Client: The target is a TerB family tellurite resistance protein from a Myxococcales bacterium.

Target sequence: MSRKPPSTSTIQQPMTDEDRVDLGAIAFVFLACSELTDCDLSSAEMGAIVSRIHTWLPVGDEPAVERALRAAVAEYEALETAEARLDQLGAHAARLRARLNHEQRTRIITDLITIAEADGRVLDAERGFIEAAARTFEVDLCACDPRASDPRACS

Starting binder: QRRRSAREYARYIFRLVLRLLESDDFEGALASGISPEELAELIEEFEDFYDDFQLFFLQRFLRRLRRRA

Here is the predicted structure of the unmutated complex.
């Protein structure tokens, strides 16, 4: 009884929407890059997806990563057409854009590049997807990847 | 009201492109209805109703058509 706890321990830090990252939406965006570009989702790409999602959680909460990825896979598979999948991708991306700051949105793009490079080379279709994601998130692709498509596009 | 109708038409165009991409008779379907140039103009007319991922998909389709030229 010698010391009372600090009074700040009874006041929860307000949890804002900015403090809660929607891992399910992020997982869906990462999954869609491989699935909508006709790339086989390799074990290397899946491993990269899991690894990049994990970095969005500063504390080790591996069950949360597994839940987010499982939910994204289930959602993607339940959407039976490319139209429905693209509609849902747009909805997830719009919510992410609205809630993430510029640094976080840039992080999404660098994560996509890392995942696409997991097999050694980014396919042209994956590059197109990443360019569309960069426009959606208002991210300068040249700042994320100096080897992006054409150096003159950066000038 | 009019914007809702235009959005519905933009969705119809997108579904049309998807059906063309999945058709074994891709060339016959185009020849019977609309030229690649007309479809490209239609997509551009309604581009404000598509997000960037949808535009990426539509542009992949248009590039496939142009490789035949």
């Amino acid at each position: 009884m010698s010391r009372k706890p600090p009074s700040t321990s009874t006041i929860q830090q307000p949890m804002t929407d900015e403090d809660r990252v929607d891992l399910g939406a992020i997982a869906f965006v990462f999954l869609a890059c491989s699935e909508l570009t006709d790339c086989d989702l390799s074990s290397a790409e899946m491993g990269a997806i899991v690894s990049r999602i994990h970095t969005w959680l500063p504390v080790g909460d591996e069950p949360a990563v597994e839940r987010a990825l499982r939910a994204a896979v289930a959602e993607y598979e339940a959407l039976e057409t490319a139209e429905a999948r693209l509609d849902q991708l747009g909805a997830h991306a719009a919510r992410l854009r609205a809630r993430l700051n510029h640094e976080q949105r840039t992080r999404i793009i660098t994560d996509l590049i890392t995942i696409a490079e997991a097999d050694g080379r980014v396919l042209d279709a994956e590059r197109g997807f990443i360019e569309a994601a960069a426009r959606t998130f208002e991210v300068d692709l040249c700042a994320c990847d100096p080897r992006a498509s054409d150096p003159r596009a950066c000038s | 009201q009019r914007r809702r109708s235009a959005r519905e038409y933009a969705r119809y165009i997108f579904r049309l492109v998807l059906r063309l991409l999945e058709s074994d008779d891709f060339e016959g379907a185009l020849a019977s209805g609309i030229s690649p140039e007309e479809l490209a103009e239609l997509i551009e007319e309604f581009e404000d109703f598509y997000d960037d991922f949808q535009l990426f998909f539509l542009q992949r389709f248009l590039r496939r058509l142009r490789r035949r030229a």

Consultant: Every structure and binding outcome here is a prediction, with no experimental measurement behind it.

Client: What does F53W do to the binder in the first trial?

Consultant: It brings a large predicted loss. The binder's Phe53, on helix 4, sits in a mostly hydrophobic pocket formed by the target's Leu89, Ala93, Phe129, Ala132, Ala133 and Thr136. With tryptophan, no reliable bound arrangement emerges, perhaps because the larger ring is hard to accommodate. The starting design remains the running best.

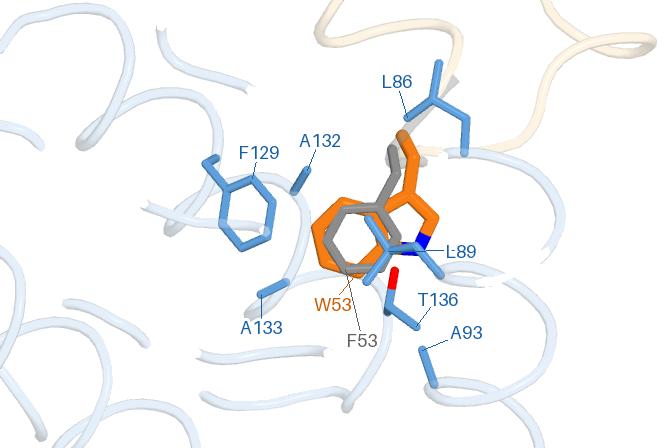
F53W near target Leu89, Phe129 and Thr136, with the old side chain gray, the new one orange and target residues blue. These views use one predicted model apiece and draw its polar contacts as dashes; a bond that most other predictions lack is treated as absent in the text.

Client: How does F14W/D52I fare?

Consultant: It ranks far worse, and the binder cannot be placed with confidence. Its Phe14, on helix 1, normally rests against target Glu83 and Leu86, while its Asp52, on helix 4, lies against target Ala132 and forms a salt bridge with Arg135. Either the added bulk or the missing charge could be responsible.

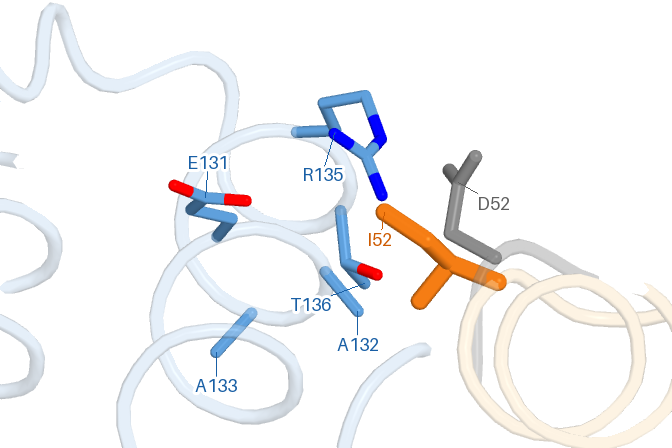
D52I overlaid on the earlier pose, near target Ala132, Arg135 and Thr136.

Client: And F14Q/F53Q?

Consultant: The pair is predicted to impair binding severely, leaving no dependable pose. Both aromatic rings become polar amides. Glutamine seems a poor match for the target's greasy pocket, though this trial cannot separate the edits.

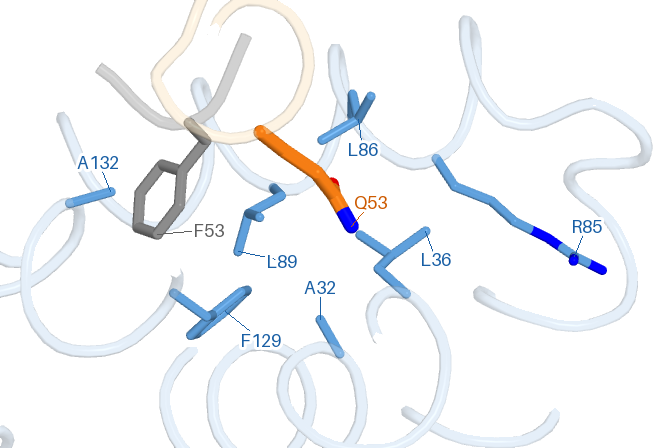
F53Q overlaid on the earlier pose, near target Leu86, Leu89 and Phe129.

Client: What about F14G alone?

Consultant: The prediction is essentially unchanged, so it is not kept. Glycine gives up the contacts with target Glu83 and Leu86, and the binder's Leu18 leaves target Ala82. Meanwhile the binder's Arg19 forms a salt bridge with Glu83, which may compensate. The ring at 14 appears dispensable.

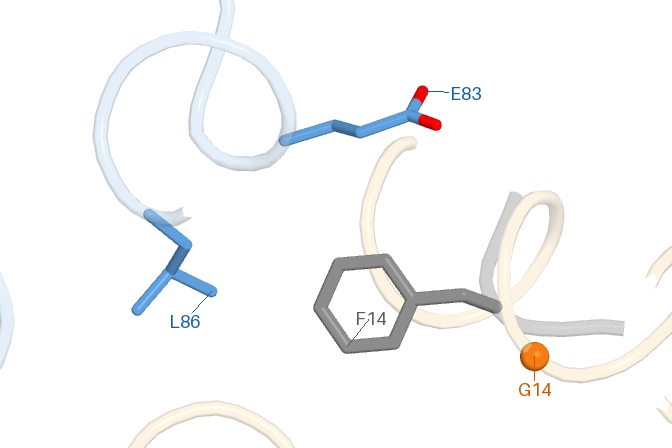
F14G beside target Glu83 and Leu86.

Client: What happens with D52L?

Consultant: It is predicted to bind much more weakly, with no convincing placement. Leucine cannot pair with target Arg135 as aspartate does, and a branched hydrocarbon may be a poor neighbour for that charged group.

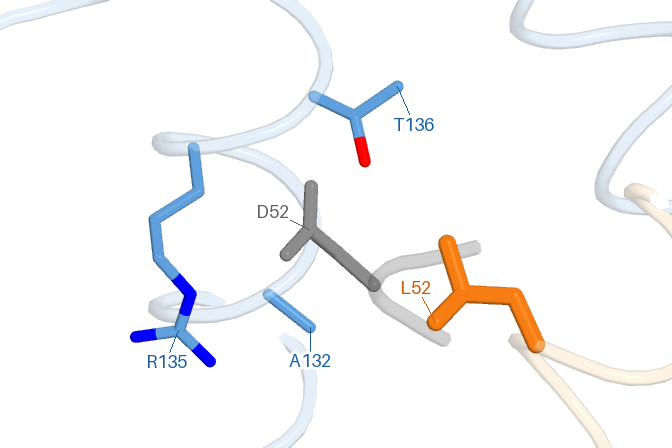
D52L overlaid on the earlier pose, near target Ala132, Arg135 and Thr136.

Client: How does F14L/F56A compare?

Consultant: It ranks about level and is set aside. The binder's Leu14 makes no lasting contact. Its Phe56, on helix 4, lies against target Gly128 and Phe129, whereas alanine only grazes those and Ala132. The binder's Arg11 now packs against target Glu83, possibly offsetting some lost contact.

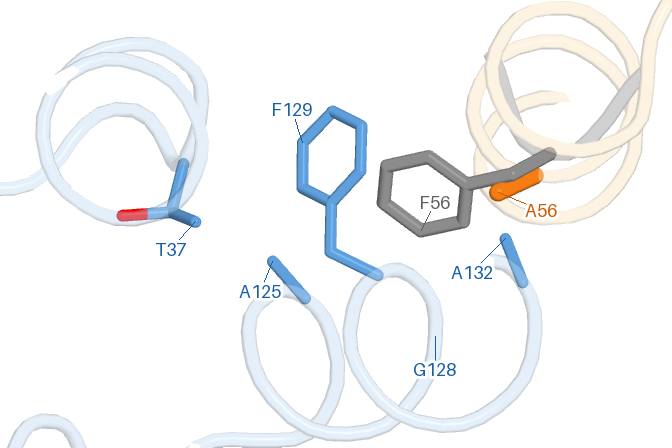
F56A near target Gly128, Phe129 and Ala132.

Client: And D52Q/R60S?

Consultant: There is no clear predicted gain or loss, and the running best stands. The binder's Gln52 still lies against target Ala132 and Arg135, without the salt bridge. At 60, also on helix 4, serine loses arginine's hydrogen bond to the target's Leu36 backbone and its salt bridge with Asp38. Neither bridge seems essential, and staying polar at 52 may be enough.

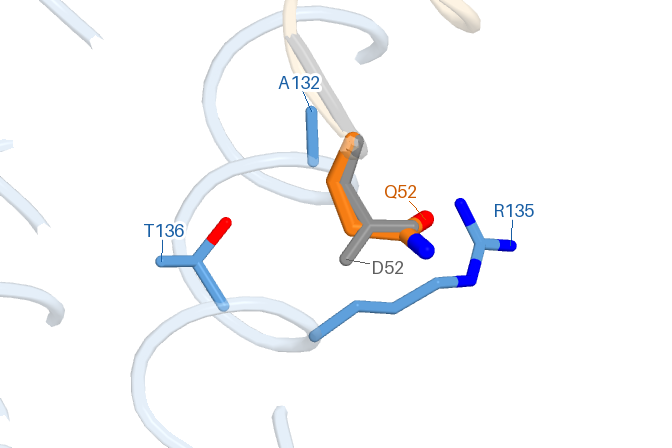
D52Q beside target Ala132, Arg135 and Thr136.

Client: What comes of L21S/D52E?

Consultant: It comes out ahead in the prediction and becomes the running best. The binder's Glu52 keeps the packing on target Ala132 and Arg135 and the salt bridge, perhaps reaching more comfortably with its extra carbon. Position 21, on helix 1, has no persistent target contact as leucine or serine. The contacts do not reveal which edit helps.

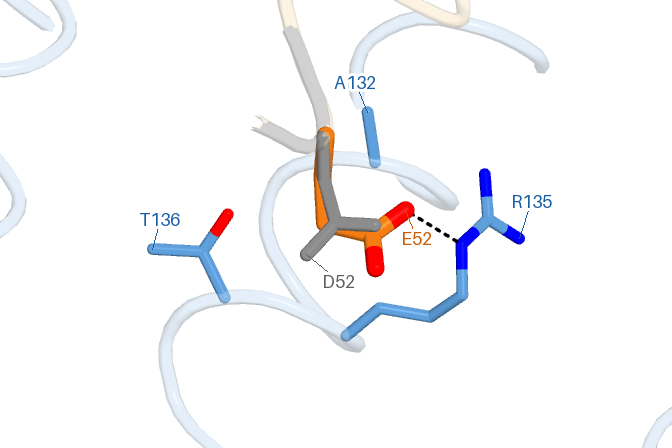
D52E beside target Ala132, Arg135 and Thr136.

Client: With those carried forward, what does D51N do?

Consultant: Predicted binding stays much the same, and the edit is not adopted. The binder's Asp51, in the loop before helix 4, just brushes target Gly90. Asparagine makes a hydrogen bond to the target's Leu86 backbone, but the binder's Phe53 loses contact with target Thr136, so the effects may cancel.

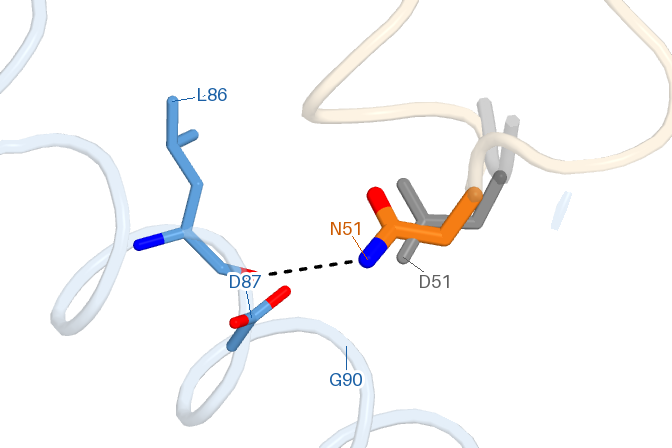
D51N near target Leu86, Asp87 and Gly90.

Client: What about E52P/F53W?

Consultant: It ranks worse. The binder's Pro52 stays against target Ala132 and Arg135 without a salt bridge, while Trp53 occupies the pocket and hydrogen-bonds to target Thr136, so tryptophan can fit in this setting.

Elsewhere, the binder's Glu22 and Phe57 reach target Ala82, and its Phe56 reaches Leu36. However, target Glu83 loses its salt bridge with binder Arg11 and its packing with Phe14 and Arg15. That shift may cost more than the new contacts supply.

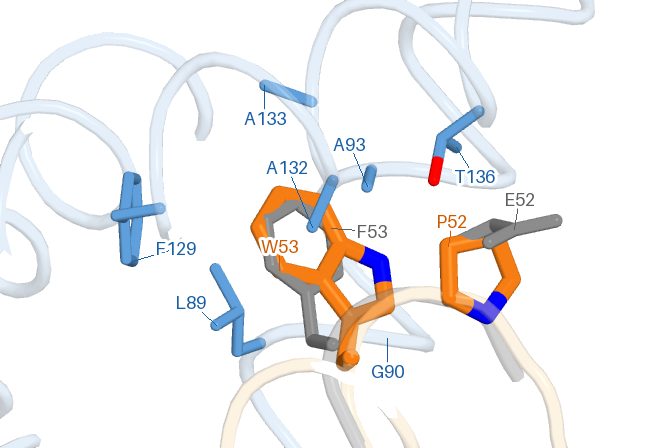
E52P/F53W near target Leu89, Phe129, Ala132 and Thr136.

Client: How does Q54V turn out?

Consultant: The predicted loss is large, and the binder's position becomes uncertain. Its Gln54, on helix 4, hydrogen-bonds to target Asp87. Valine has no side-chain donor and is also less comfortable in a helix, either of which could matter.

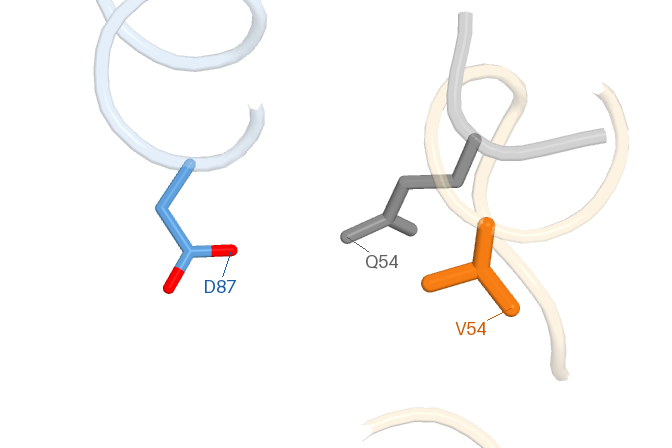
Q54V overlaid on the earlier pose, near target Asp87.

Client: And E52L/F53S?

Consultant: It falls far behind in the prediction, with no trustworthy complex. Leucine removes the charge facing target Arg135, and serine is too small and polar to replace a phenyl ring in the pocket. Leucine at 52 already ranks poorly alone, so serine's share is unclear.

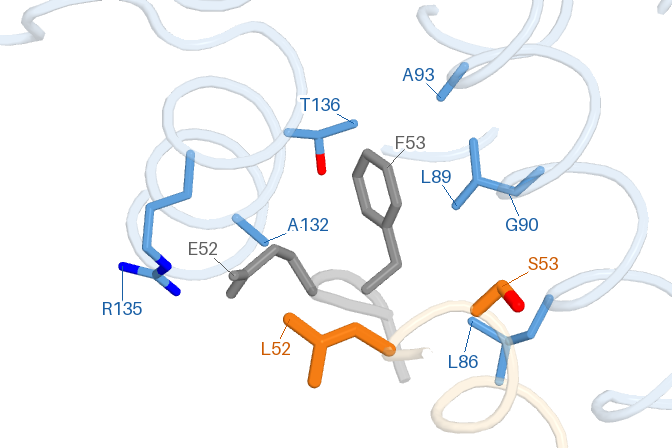
E52L/F53S overlaid on the earlier pose, near target Leu89, Ala93, Ala132 and Arg135.

Client: What does R11Q do?

Consultant: It is predicted to bind far more weakly, and no reliable pose remains. In the running best, Arg11 on helix 1 forms a salt bridge with target Glu83. Glutamine is shorter and neutral, which suggests that reach and positive charge help here.

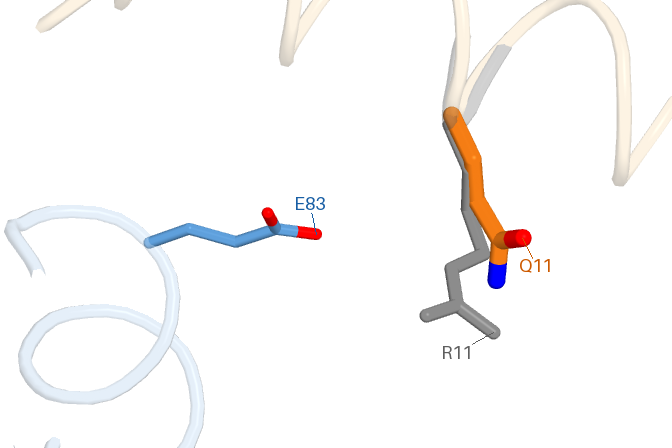
R11Q near target Glu83.

Client: What about R11M/Q54M?

Consultant: It comes out behind in the prediction. The binder's Met11 only skims target Glu83, and its Met54 only skims Asp87, so both the salt bridge and the hydrogen bond disappear. A pose survives, perhaps because long, flexible side chains still fit, but they offer those acids no polar partner.

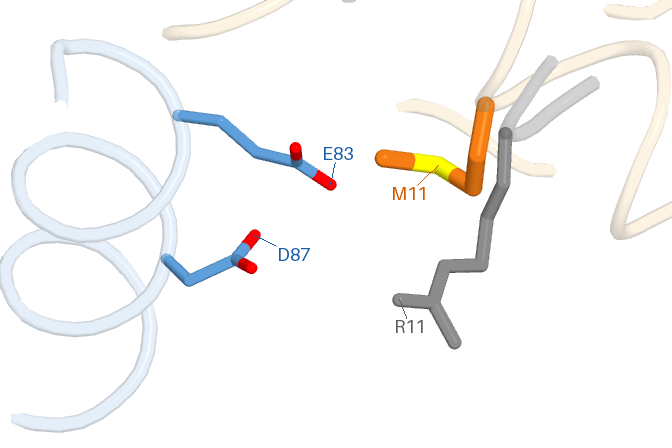
R11M near target Glu83 and Asp87.

Client: How does R15K/F53N rank?

Consultant: Far worse, without a dependable placement. The binder's Arg15, on helix 1, packs against target Glu83 and forms a salt bridge with it. Lysine preserves the charge, whereas asparagine puts a small polar group where the pocket holds a ring. I suspect F53N more, but neither edit is isolated.

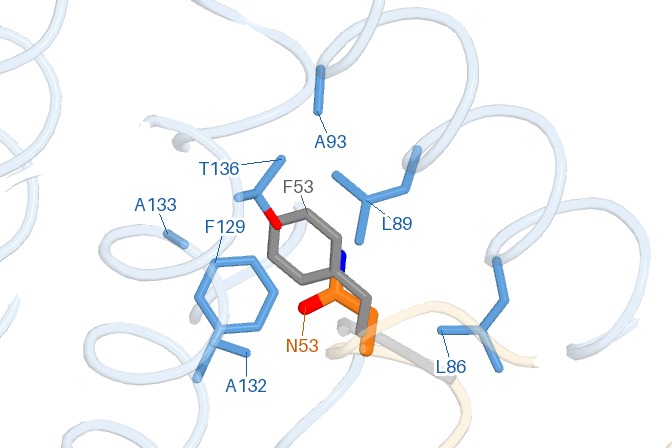
F53N overlaid on the earlier pose, near target Leu89, Ala93 and Phe129.

Client: And F57A?

Consultant: It is predicted to improve binding and becomes the running best. The binder's Phe57, on helix 4, packs against target Leu86, which alanine hardly reaches. The binder's Glu22 also gains a hydrogen bond to the target's Ala82 backbone. Removing the ring may let the helices settle more favourably, and alanine itself suits a helix.

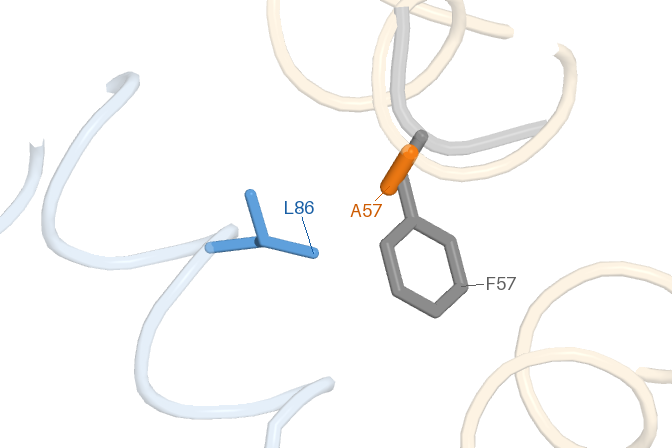
F57A beside target Leu86.

Client: Building on that, what does F14L/Q54I give?

Consultant: A large predicted loss. The binder's Leu14 loses the ring's contacts with target Glu83 and Leu86. Its Ile54 merely brushes Leu86 and Asp87, without the hydrogen bond, although its Ala57 now packs against Leu86. Given the valine result, the branched hydrophobic residue at 54 is the likelier cause.

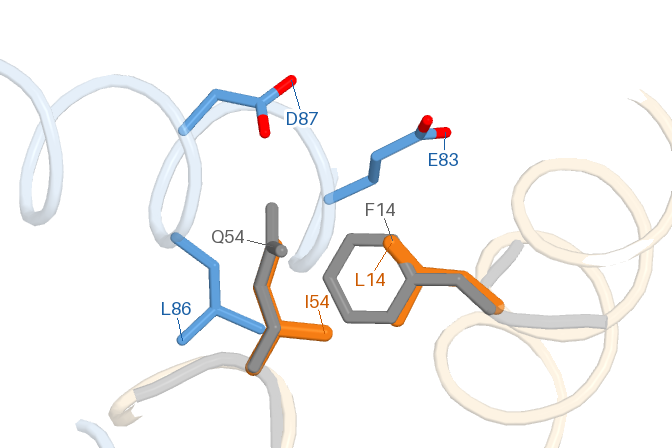
F14L/Q54I near target Glu83, Leu86 and Asp87.

Client: What about F14L/D51N?

Consultant: This pair is predicted to bind more tightly and becomes the running best. The binder's Leu14 again has no lasting target contact, and its Asn51 lightly touches target Leu86 and Gly90. Removing a negative charge near target Asp87 might help, but D51N alone is neutral in an earlier design. The contacts do not explain the gain.

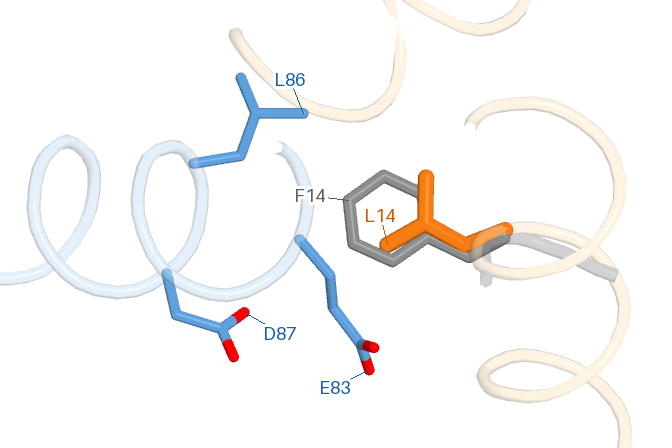
F14L near target Glu83, Leu86 and Asp87.

Client: And R3E/D24G?

Consultant: It ranks about the same and is not kept. Binder positions 3, on helix 1, and 24, in a loop, make no sustained target contact before or after, consistent with the lack of change.

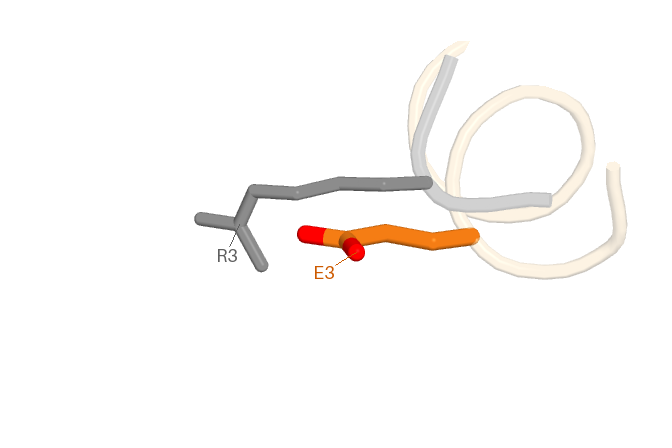
R3E, with no target residue close enough to be drawn.

Client: Which design is best overall?

Consultant: The one carrying F14L/L21S/D51N/D52E/F57A. It ranks far better than the start, and its interface is predicted with confidence.

Final binder: QRRRSAREYARYILRLVLRLSESDDFEGALASGISPEELAELIEEFEDFYNEFQLFALQRFLRRLRRRA

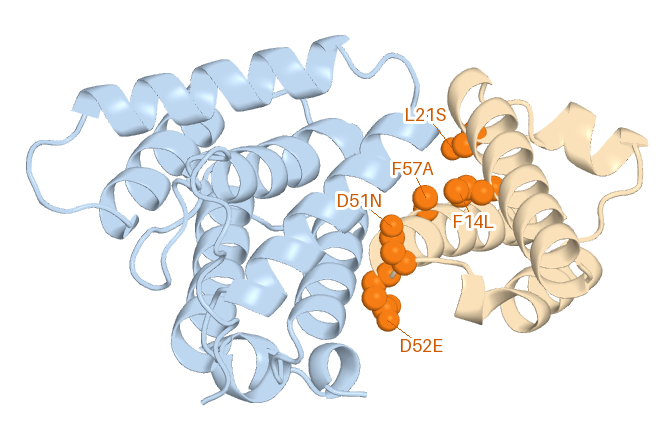
The whole final complex, with the target pale blue, the binder pale orange and side chains that differ from the start as orange spheres.

Client: What does this target want from a binder?

Consultant: The predictions favour a hydrophobic anchor flanked by polar partners. On the binder's helix 4, Phe53 fills the pocket around target Leu89, Ala93 and Phe129. Every variant replacing it ranks worse, though only tryptophan is tried alone. Beside it, Glu52 pairs with target Arg135, and Gln54 hydrogen-bonds to target Asp87.

On helix 1, they favour positive charge facing the target's acids: Arg11 forms salt bridges with Glu83 and Asp87, and Arg15 with Glu83. The binder's Leu18 adds packing against target Ala82, Glu83 and Leu86.

The binder's Phe56 covers target Thr37, Ala125, Gly128 and Phe129, while its Arg60 hydrogen-bonds to the target's Leu36 backbone. Both appear replaceable, at least in the pairs tried. Position 14 needs no ring, and alanine ranks better than phenylalanine at 57.

The predictions argue against polar or bulkier replacements at 53, branched hydrophobic side chains at 52 and 54, and loss of the positive charge at 11.